Client: The target is a ubiquitin-like domain-containing protein from a flowering plant.

Target sequence: MAMFIRVKRSKTTYFIQCEPTEKILEIKQKLYSLIDEPVENQRLILLATGDILDDLKTLAEQKVENDAIVALTLRKGNNEFEDINIEKPEDHRNSSEVDAD

Starting nanobody: EVQLVESGGGLVQPGGSLRLSCAASGFNFSESLMSWVRQAPGKGLEWVAVITGSSSYIDYVDSVKGRFTISRDNAKKSLYLQMNSLRAEDTAVYYCARVEAAFSVNGPAGSFVRGQGTLVTVSS

This is the structural model for those sequences.
Amino acid sequence: MAMFIRVKRSKTTYFIQCEPTEKILEIKQKLYSLIDEPVENQRLILLATGDILDDLKTLAEQKVENDAIVALTLRKGNNEFEDINIEKPEDHRNSSEVDAD
Amino acid sequence: EVQLVESGGGLVQPGGSLRLSCAASGFNFSESLMSWVRQAPGKGLEWVAVITGSSSYIDYVDSVKGRFTISRDNAKKSLYLQMNSLRAEDTAVYYCARVEAAFSVNGPAGSFVRGQGTLVTVSS
């Protein structure tokens, strides 16, 4: 029944111990204790689907499985959330390859 | 009350092996994220290895990869660290740790509960 998720932002990976029955709000409270960002300034996105996770639904309801990768984005000063930014140690490949249509 | 009791430390020659054990009580061990951390003389705490409750994810600090193996026995509520090919730089007090909610790699240290530690000295 216990699980963990990998919450990623920039170079950092946060390993969050949790249960499938926990709501995303509870995950954000654990993150708050680690990064000192209020829950209302956090947005979690399931990377596999791109879905923004709903605070009031459980991990199980939103099909967040063990070892899932979740992006963390923070609210900026203009009341908008930042874009997803997840870095790899080998940033040369990422910075030179991006070619959007 | 959470209790973690480490054992198995001692004096060993370079290239030798030791197996550390941690007896856990007072919490749901099988569902807890567990870790070994160490503190070398005059230095801060260093994360060594981490293992999930089901052992589905295991990771190590680069300096010990290929030499150390973390494992757990949930029926015995025990955590282990098999240390092979020991080097002088591995000399430290080793702590068994239960991660309270979260920890991070390349980020802020999380909160954890640890035992009293067991001393490993690697010296000729």
């Amino acid at each position: 029944m216990a699980m963990f998720i990998r919450v990623k932002r920039s170079k950092t990976t946060y390993f969050i111990q949790c249960e499938p029955t926990e709501k995303i709000l509870e995950i954000k409270q654990k993150l708050y204790s680690l990064i000192d960002e209020p829950v209302e300034n956090q947005r979690l996105i399931l990377l596999a689907t791109g879905d923004i996770l709903d605070d009031l639904k459980t991990l199980a309801e939103q099909k967040v499985e063990n070892d899932a990768i979740v992006a963390l984005t923070l609210r900026k000063g203009n009341n908008e959330f930042e874009d997803i930014n997840i870095e790899k140690p080998e940033d040369h490949r990422n910075s030179s390859e991006v070619d959007a249509d | 009350e959470v209790q973690l009791v480490e054992s198995g430390g001692g004096l060993v020659q370079p290239g030798g092996s030791l197996r550390l054990s941690c007896a856990a009580s007072g919490f749901n061990f099988s569902e807890s994220l567990m870790s070994w951390v160490r503190q070398a003389p005059g230095k801060g705490l260093e994360w060594v290895a981490v293992i999930t409750g089901s052992s589905s994810y295991i990771d190590y600090v680069d300096s010990v990869k290929g030499r150390f193996t973390i494992s757990r026995d949930n029926a015995k509520k025990s955590l282990y660290l098999q240390m092979n090919s020991l080097r002088a730089e591995d000399t430290a007090v080793y702590y068994c740790a239960r991660v309270e909610a979260a920890f991070s790699v390349n980020g802020p240290a999380g909160s954890f509960v640890r035992g009293q530690g067991t001393l490993v000295t690697v010296s000729s």

Consultant: Every structure and binding outcome here is a computer prediction, not a measurement.

Client: Numbering sequentially along each chain, the first variant changes the binder's serine 56 to threonine in CDR2 and glycine 107 to lysine in CDR3. What happens?

Consultant: Ser56 hydrogen-bonds to target Asn66, and Gly107 grazes target Thr12. The pair is expected to hurt, so the starting design remains the incumbent. The model cannot place this variant reliably, and either change could be responsible.

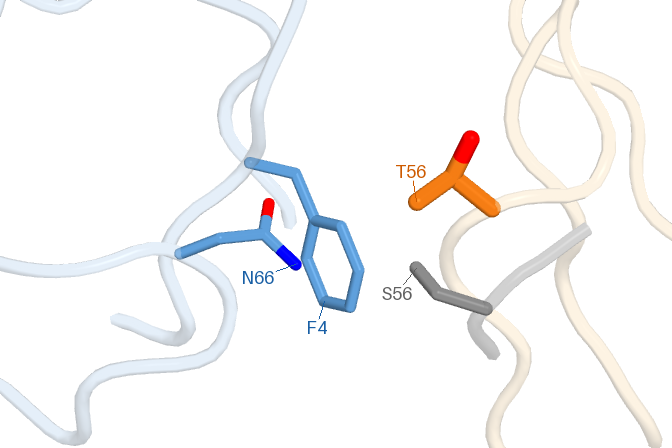
Serine 56 to threonine near target Phe4 and Asn66, with the old side chain gray, the new one orange and target residues blue. Here and below, any dashes link polar atoms that lie close in one sampled model; the text follows the consensus of the predictions, so the two can differ.

Client: What about phenylalanine 103 to leucine with serine 104 to alanine?

Consultant: In CDR3, Phe103 lies against target Phe15 and shares a backbone hydrogen bond with it, while Ser104 rests on target Tyr14. This variant ranks worse and is dropped. No dependable binding arrangement emerges; trimming both side chains may leave those aromatic rings poorly covered.

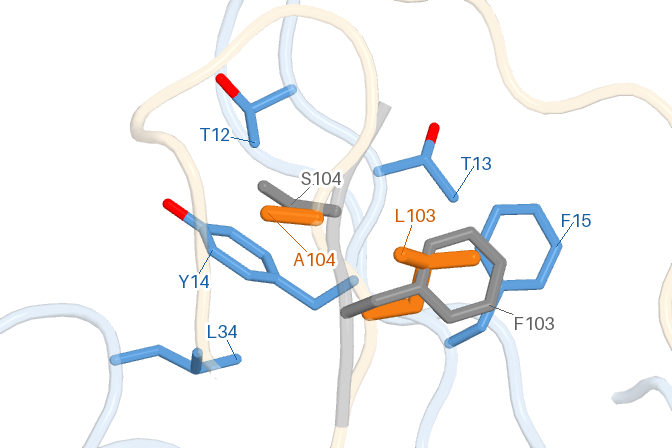
Phenylalanine 103 to leucine and serine 104 to alanine, with target Tyr14, Phe15 and nearby residues.

Client: And threonine 52 to tryptophan with glycine 110 to leucine?

Consultant: Thr52 in CDR2 sits against target Phe4, and Gly110 in CDR3 just reaches target Leu34. Together the changes are predicted to impair binding, so the incumbent stays. The binder's placement becomes uncertain, perhaps because one or both sites lack room for the added bulk.

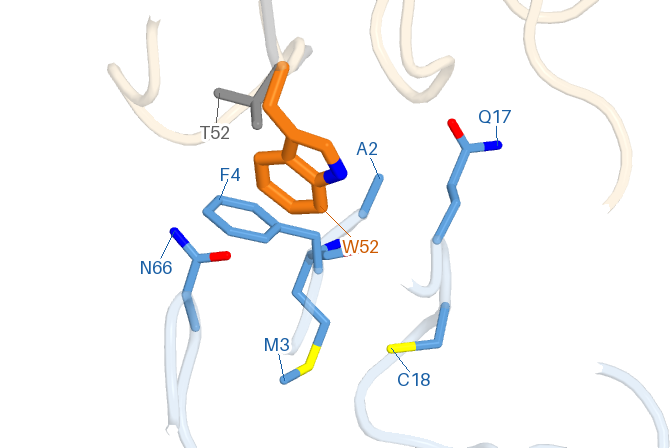
Threonine 52 to tryptophan, overlaid on the earlier pose, near target Phe4, Gln17 and Asn66.

Client: How does serine 32 to tyrosine fare?

Consultant: Ser32, in CDR1, has only glancing contact with target Gln17. The variant ranks better and becomes the incumbent. Tyr32 also only brushes Gln17, while binder Leu33 replaces binder Tyr57 against target Phe4. The benefit may be indirect, since the tyrosine's own contacts don't explain it.

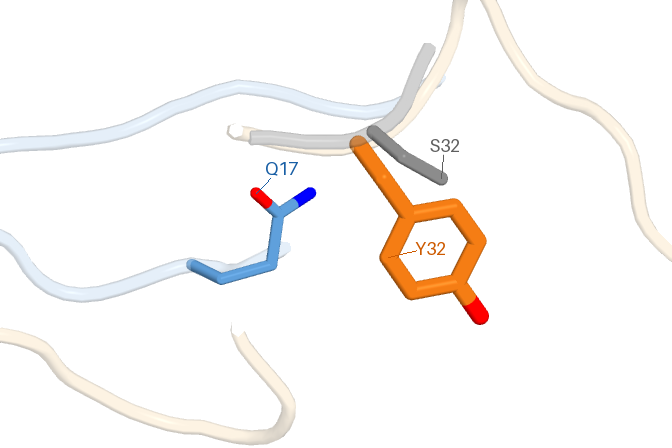
Serine 32 to tyrosine beside target Gln17, with the old binder overlaid on the new pose.

Client: What does phenylalanine 103 to tryptophan do?

Consultant: Phe103 meets target Phe15 through both packing and a backbone bond. The change is predicted to be neutral and is not kept. Tryptophan preserves both interactions, so the larger ring seems to fit without adding anything.

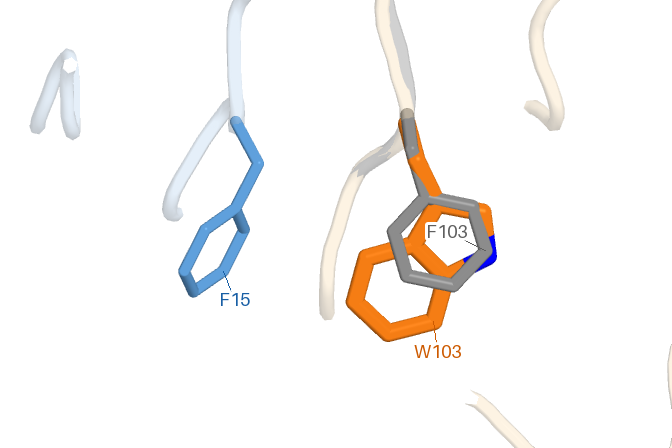
Phenylalanine 103 to tryptophan beside target Phe15.

Client: What about serine 56 to arginine with asparagine 106 to glutamine?

Consultant: Ser56 now skims target Phe4, and Asn106 in CDR3 hydrogen-bonds with target Lys11 and Thr12. The variant ranks about the same, leaving the incumbent in place. The binder shifts: Arg56 bonds to the backbone of target Asn94 and meets target Glu97, but approaches the like charge of target Arg93. Binder Tyr57 gains a bond to target Arg6, while Gln106 loses the asparagine's bonds. Gains and losses may cancel.

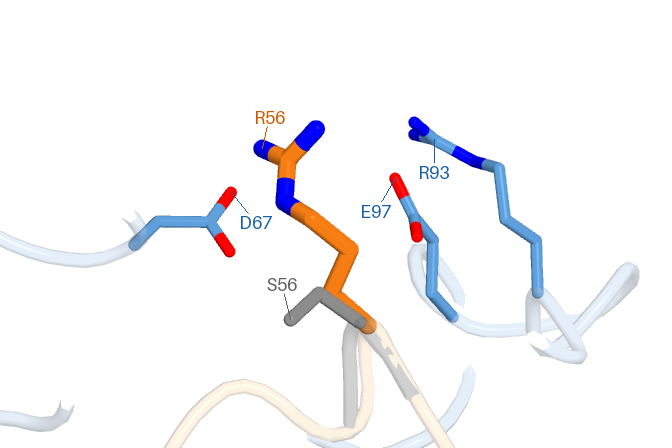
Serine 56 to arginine near target Asp67, Arg93 and Glu97, with the old binder overlaid on the new pose.

Client: And alanine 109 to lysine?

Consultant: Ala109 in CDR3 lightly touches target Leu34. The change is expected to help, and Lys109 joins the incumbent. Its own contact remains marginal. Elsewhere, binder Glu31 reaches target Met1 and binder Tyr57 reaches target Asp91, while binder Ala102 leaves Leu34. Lysine forms no salt bridge, so a small rearrangement may be the cause.

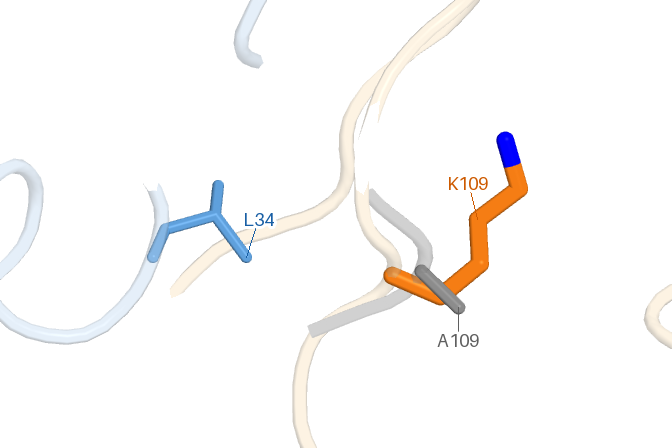
Alanine 109 to lysine near target Leu34.

Client: How does valine 105 to asparagine compare?

Consultant: Val105 in CDR3 pairs its backbone with target Thr13 and leans on target Phe15. Predicted binding is essentially unchanged, so valine stays. Asparagine keeps those contacts and adds a bond to the Thr13 backbone, but binder Asn106 loses its bonds to target Lys11 and Thr12, possibly offsetting the gain.

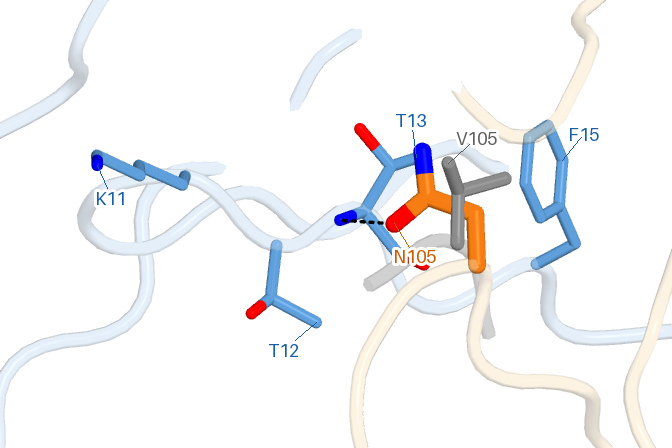
Valine 105 to asparagine with target Lys11, Thr12, Thr13 and Phe15.

Client: What happens with proline 108 to tyrosine?

Consultant: Pro108 in CDR3 nestles against target Leu34. The change is predicted to be deleterious and is discarded. Tyrosine finds no lasting contact, although binder Ala102 and Lys109 settle against Leu34. Proline probably supplies both a compact nonpolar surface and a useful restraint on the loop.

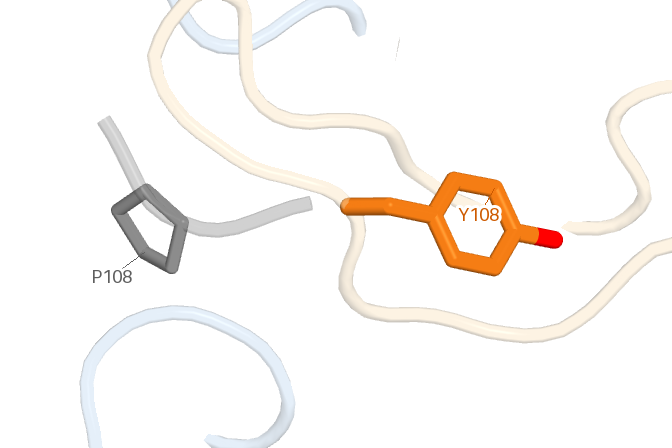
Proline 108 to tyrosine, with the old binder overlaid on the new pose and no target residue close enough to draw.

Client: What about tyrosine 32 to serine with valine 105 to leucine?

Consultant: Tyr32 now rests on target Gln17, and Val105 still contacts target Thr13 and Phe15. This variant ranks far worse, and the incumbent holds. It has no trustworthy docked position. Undoing the earlier tyrosine gain plausibly contributes, but leucine's share cannot be separated.

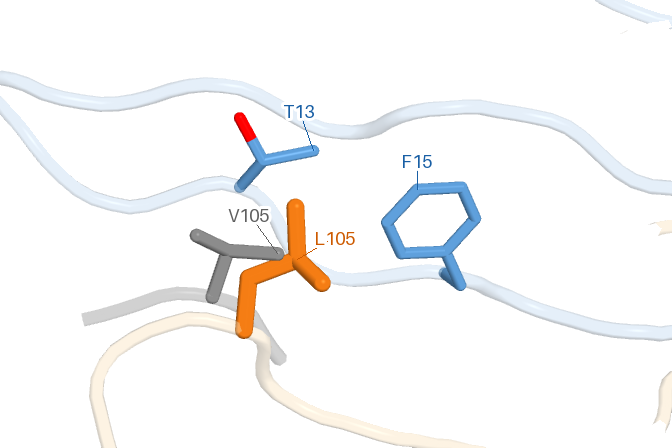
Valine 105 to leucine near target Thr13 and Phe15.

Client: And phenylalanine 103 to methionine?

Consultant: Phe103 still has its packing and backbone bond with target Phe15. By the model, this variant is more likely to bind, and it becomes the incumbent. Methionine retains both interactions as the pose shifts. Binder Val50 and Asp59 now reach Phe15, and binder Leu33 lies against target Gln17, though binder Val105 loses its bond to target Thr13. A flexible, unbranched side chain may let the binder close around Phe15 better than a rigid ring does.

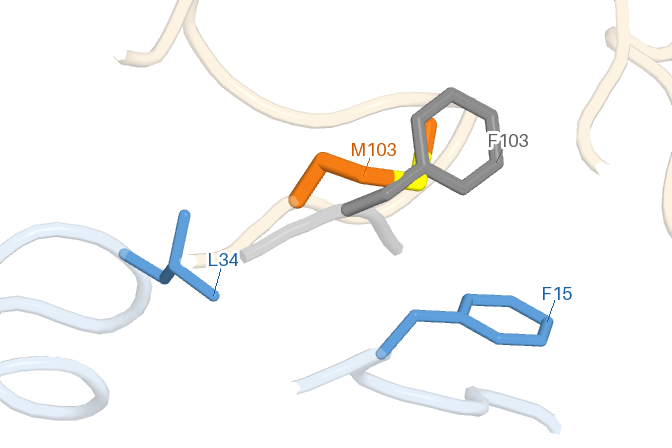
Phenylalanine 103 to methionine with target Phe15 and Leu34.

Client: How about tyrosine 32 to histidine with alanine 101 to threonine?

Consultant: Tyr32 covers target Ala2 and Gln17. Ala101 in CDR3 pairs with the Gln17 backbone and touches target Lys30. The combination is expected to hurt badly and is dropped. The binder moves, and His32 scarcely reaches Gln17, while Thr101 keeps alanine's contacts. Lost tyrosine packing or crowding by the branched threonine could each contribute.

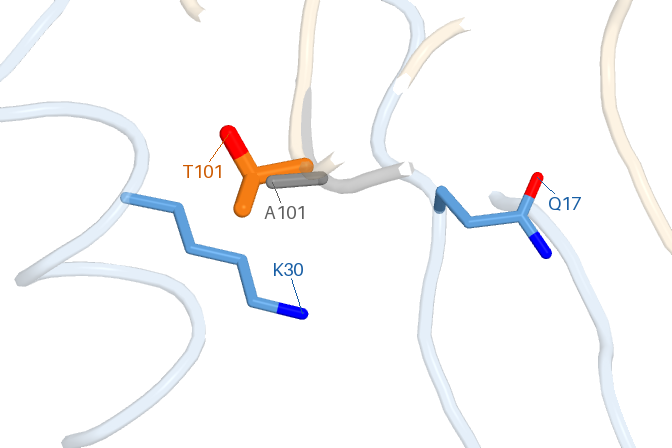
Alanine 101 to threonine near target Gln17 and Lys30.

Client: What does alanine 101 to glycine do?

Consultant: Ala101 has those same contacts with target Gln17 and Lys30. Removing its methyl group is predicted to improve binding, so Gly101 is carried forward. The backbone bond survives, and binder Ala102 trades target Ile16 for Lys30. This position seems to matter for its backbone, which glycine may let settle more comfortably.

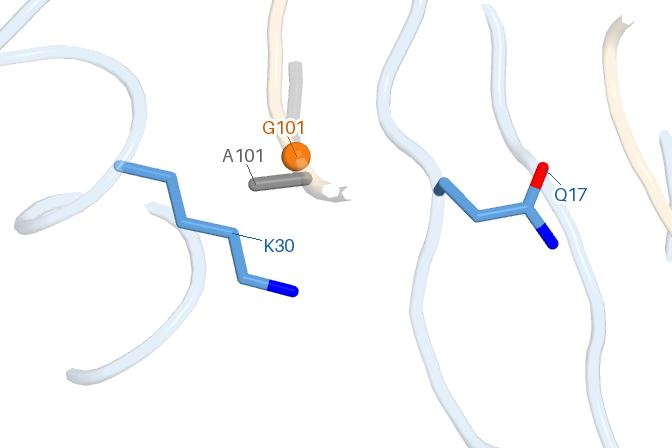
Alanine 101 to glycine near target Gln17 and Lys30.

Client: And glycine 53 to glutamine?

Consultant: Gly53 in CDR2 sits at the edge of target Phe4. The variant ranks far worse, so glycine remains. Glutamine hydrogen-bonds to target Gln17 and the backbone of target Met3, but the pose shifts. Binder Glu31 and Tyr32 lose interactions with target Ala2, and binder Ser56 loses a bond to target Asp67. Making room for glutamine apparently costs more than its bonds repay.

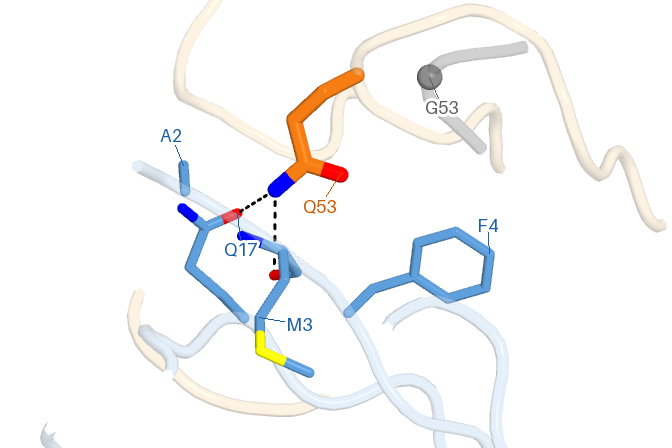
Glycine 53 to glutamine with target Ala2, Met3, Phe4 and Gln17.

Client: What about leucine 33 to isoleucine with tyrosine 57 to aspartate?

Consultant: Leu33 in CDR1 touches target Phe4, Phe15 and Gln17, with a backbone bond to the last. Tyr57 in CDR2 lies against target Arg6, Thr13 and Phe15, and hydrogen-bonds to target Lys8 and Thr13. The pair is predicted to be beneficial, and both enter the incumbent. Ile33 keeps leucine's contacts and adds target Ile16, Asp57 forms salt bridges with Arg6 and Lys8, and binder Ser54 gains a bond to target Asp67. Better nonpolar fit and complementary charge are both plausible reasons, but neither change is seen alone.

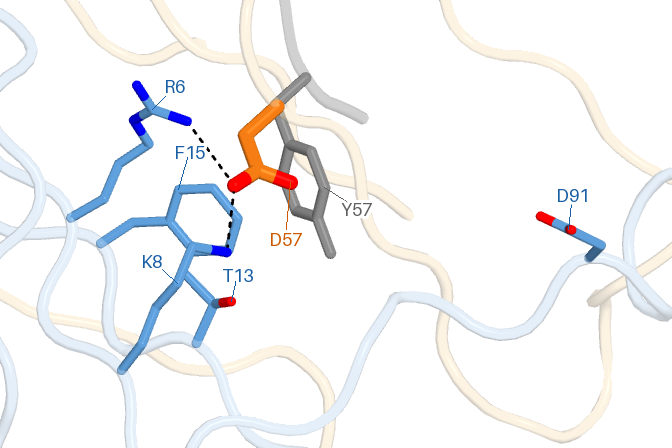
Tyrosine 57 to aspartate with target Arg6, Lys8, Thr13, Phe15 and Asp91.

Client: How does serine 54 to tryptophan with methionine 103 to phenylalanine fare?

Consultant: Ser54 in CDR2 holds that bond to target Asp67, and Met103 engages target Phe15. The model finds this variant much less likely to bind, so neither change is kept. Trp54 loses the bond and merely grazes target Phe4, while Phe103 keeps methionine's contacts. The lost bond and the reversal of an earlier gain may both matter.

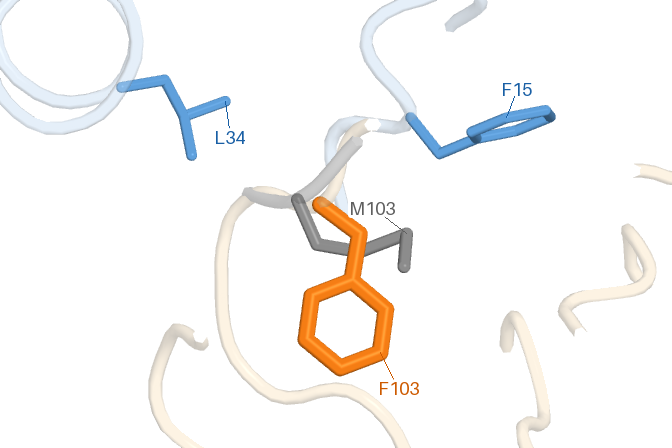
Methionine 103 to phenylalanine with target Phe15 and Leu34.

Client: And isoleucine 33 to tryptophan?

Consultant: Ile33 sits among target Phe4, Phe15, Ile16 and Gln17. The change is predicted to impair binding severely, and the incumbent stands. No convincing complex emerges, probably because the indole ring is too large for this enclosed spot.

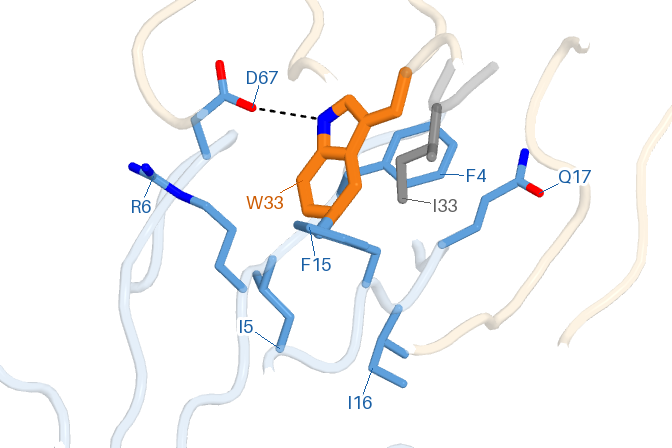
Isoleucine 33 to tryptophan among target Phe4, Phe15, Ile16, Gln17 and their neighbours.

Client: Which design comes out best overall?

Consultant: The incumbent, carrying Tyr32, Ile33, Asp57, Gly101, Met103 and Lys109. It ranks far better than the start, and its predicted interface is confident.

Its sequence: EVQLVESGGGLVQPGGSLRLSCAASGFNFSEYIMSWVRQAPGKGLEWVAVITGSSSDIDYVDSVKGRFTISRDNAKKSLYLQMNSLRAEDTAVYYCARVEGAMSVNGPKGSFVRGQGTLVTVSS

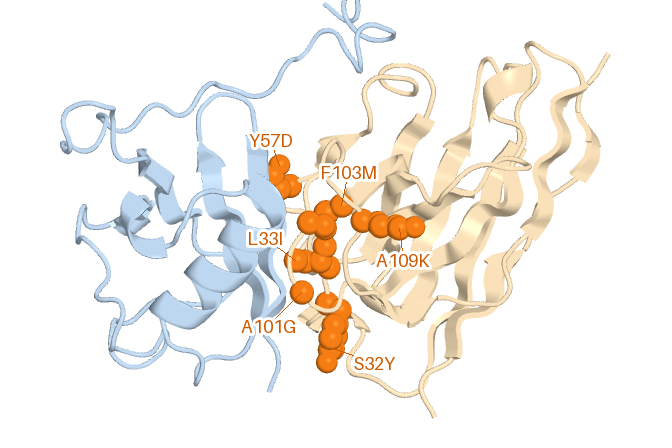
The final complex, with the target pale blue, the binder pale orange and side chains that differ from the start as orange spheres.

Client: So what does this target want from a binder?

Consultant: The predictions favor a CDR3 that pairs its backbone with target Phe15 and Gln17, using glycine at binder position 101 and flexible, nonpolar methionine at 103. Compact binder residues support it: Ala102 against target Lys30 and Leu34, Ser104 against target Tyr14, and Pro108 against Leu34. Binder Lys109 is favored too, for no clear reason.

In CDR1, they favor Tyr32 over target Ala2 and Gln17, and a medium aliphatic side chain at 33 against target Phe4 and Phe15. In CDR2, the best design has small hydrogen-bonding residues at 54 and 56 facing target Asp67, and an acid at 57 facing target Arg6 and Lys8, though that acid's benefit is not separated from Ile33's.

They disfavor tryptophan at binder position 33, glutamine at 53 and tyrosine at 108. Tryptophan at 52 or 54 is also suspect, though seen only alongside other changes. Above all, the predictions favor preserving the overall fit, since an added hydrogen bond can cost contacts elsewhere.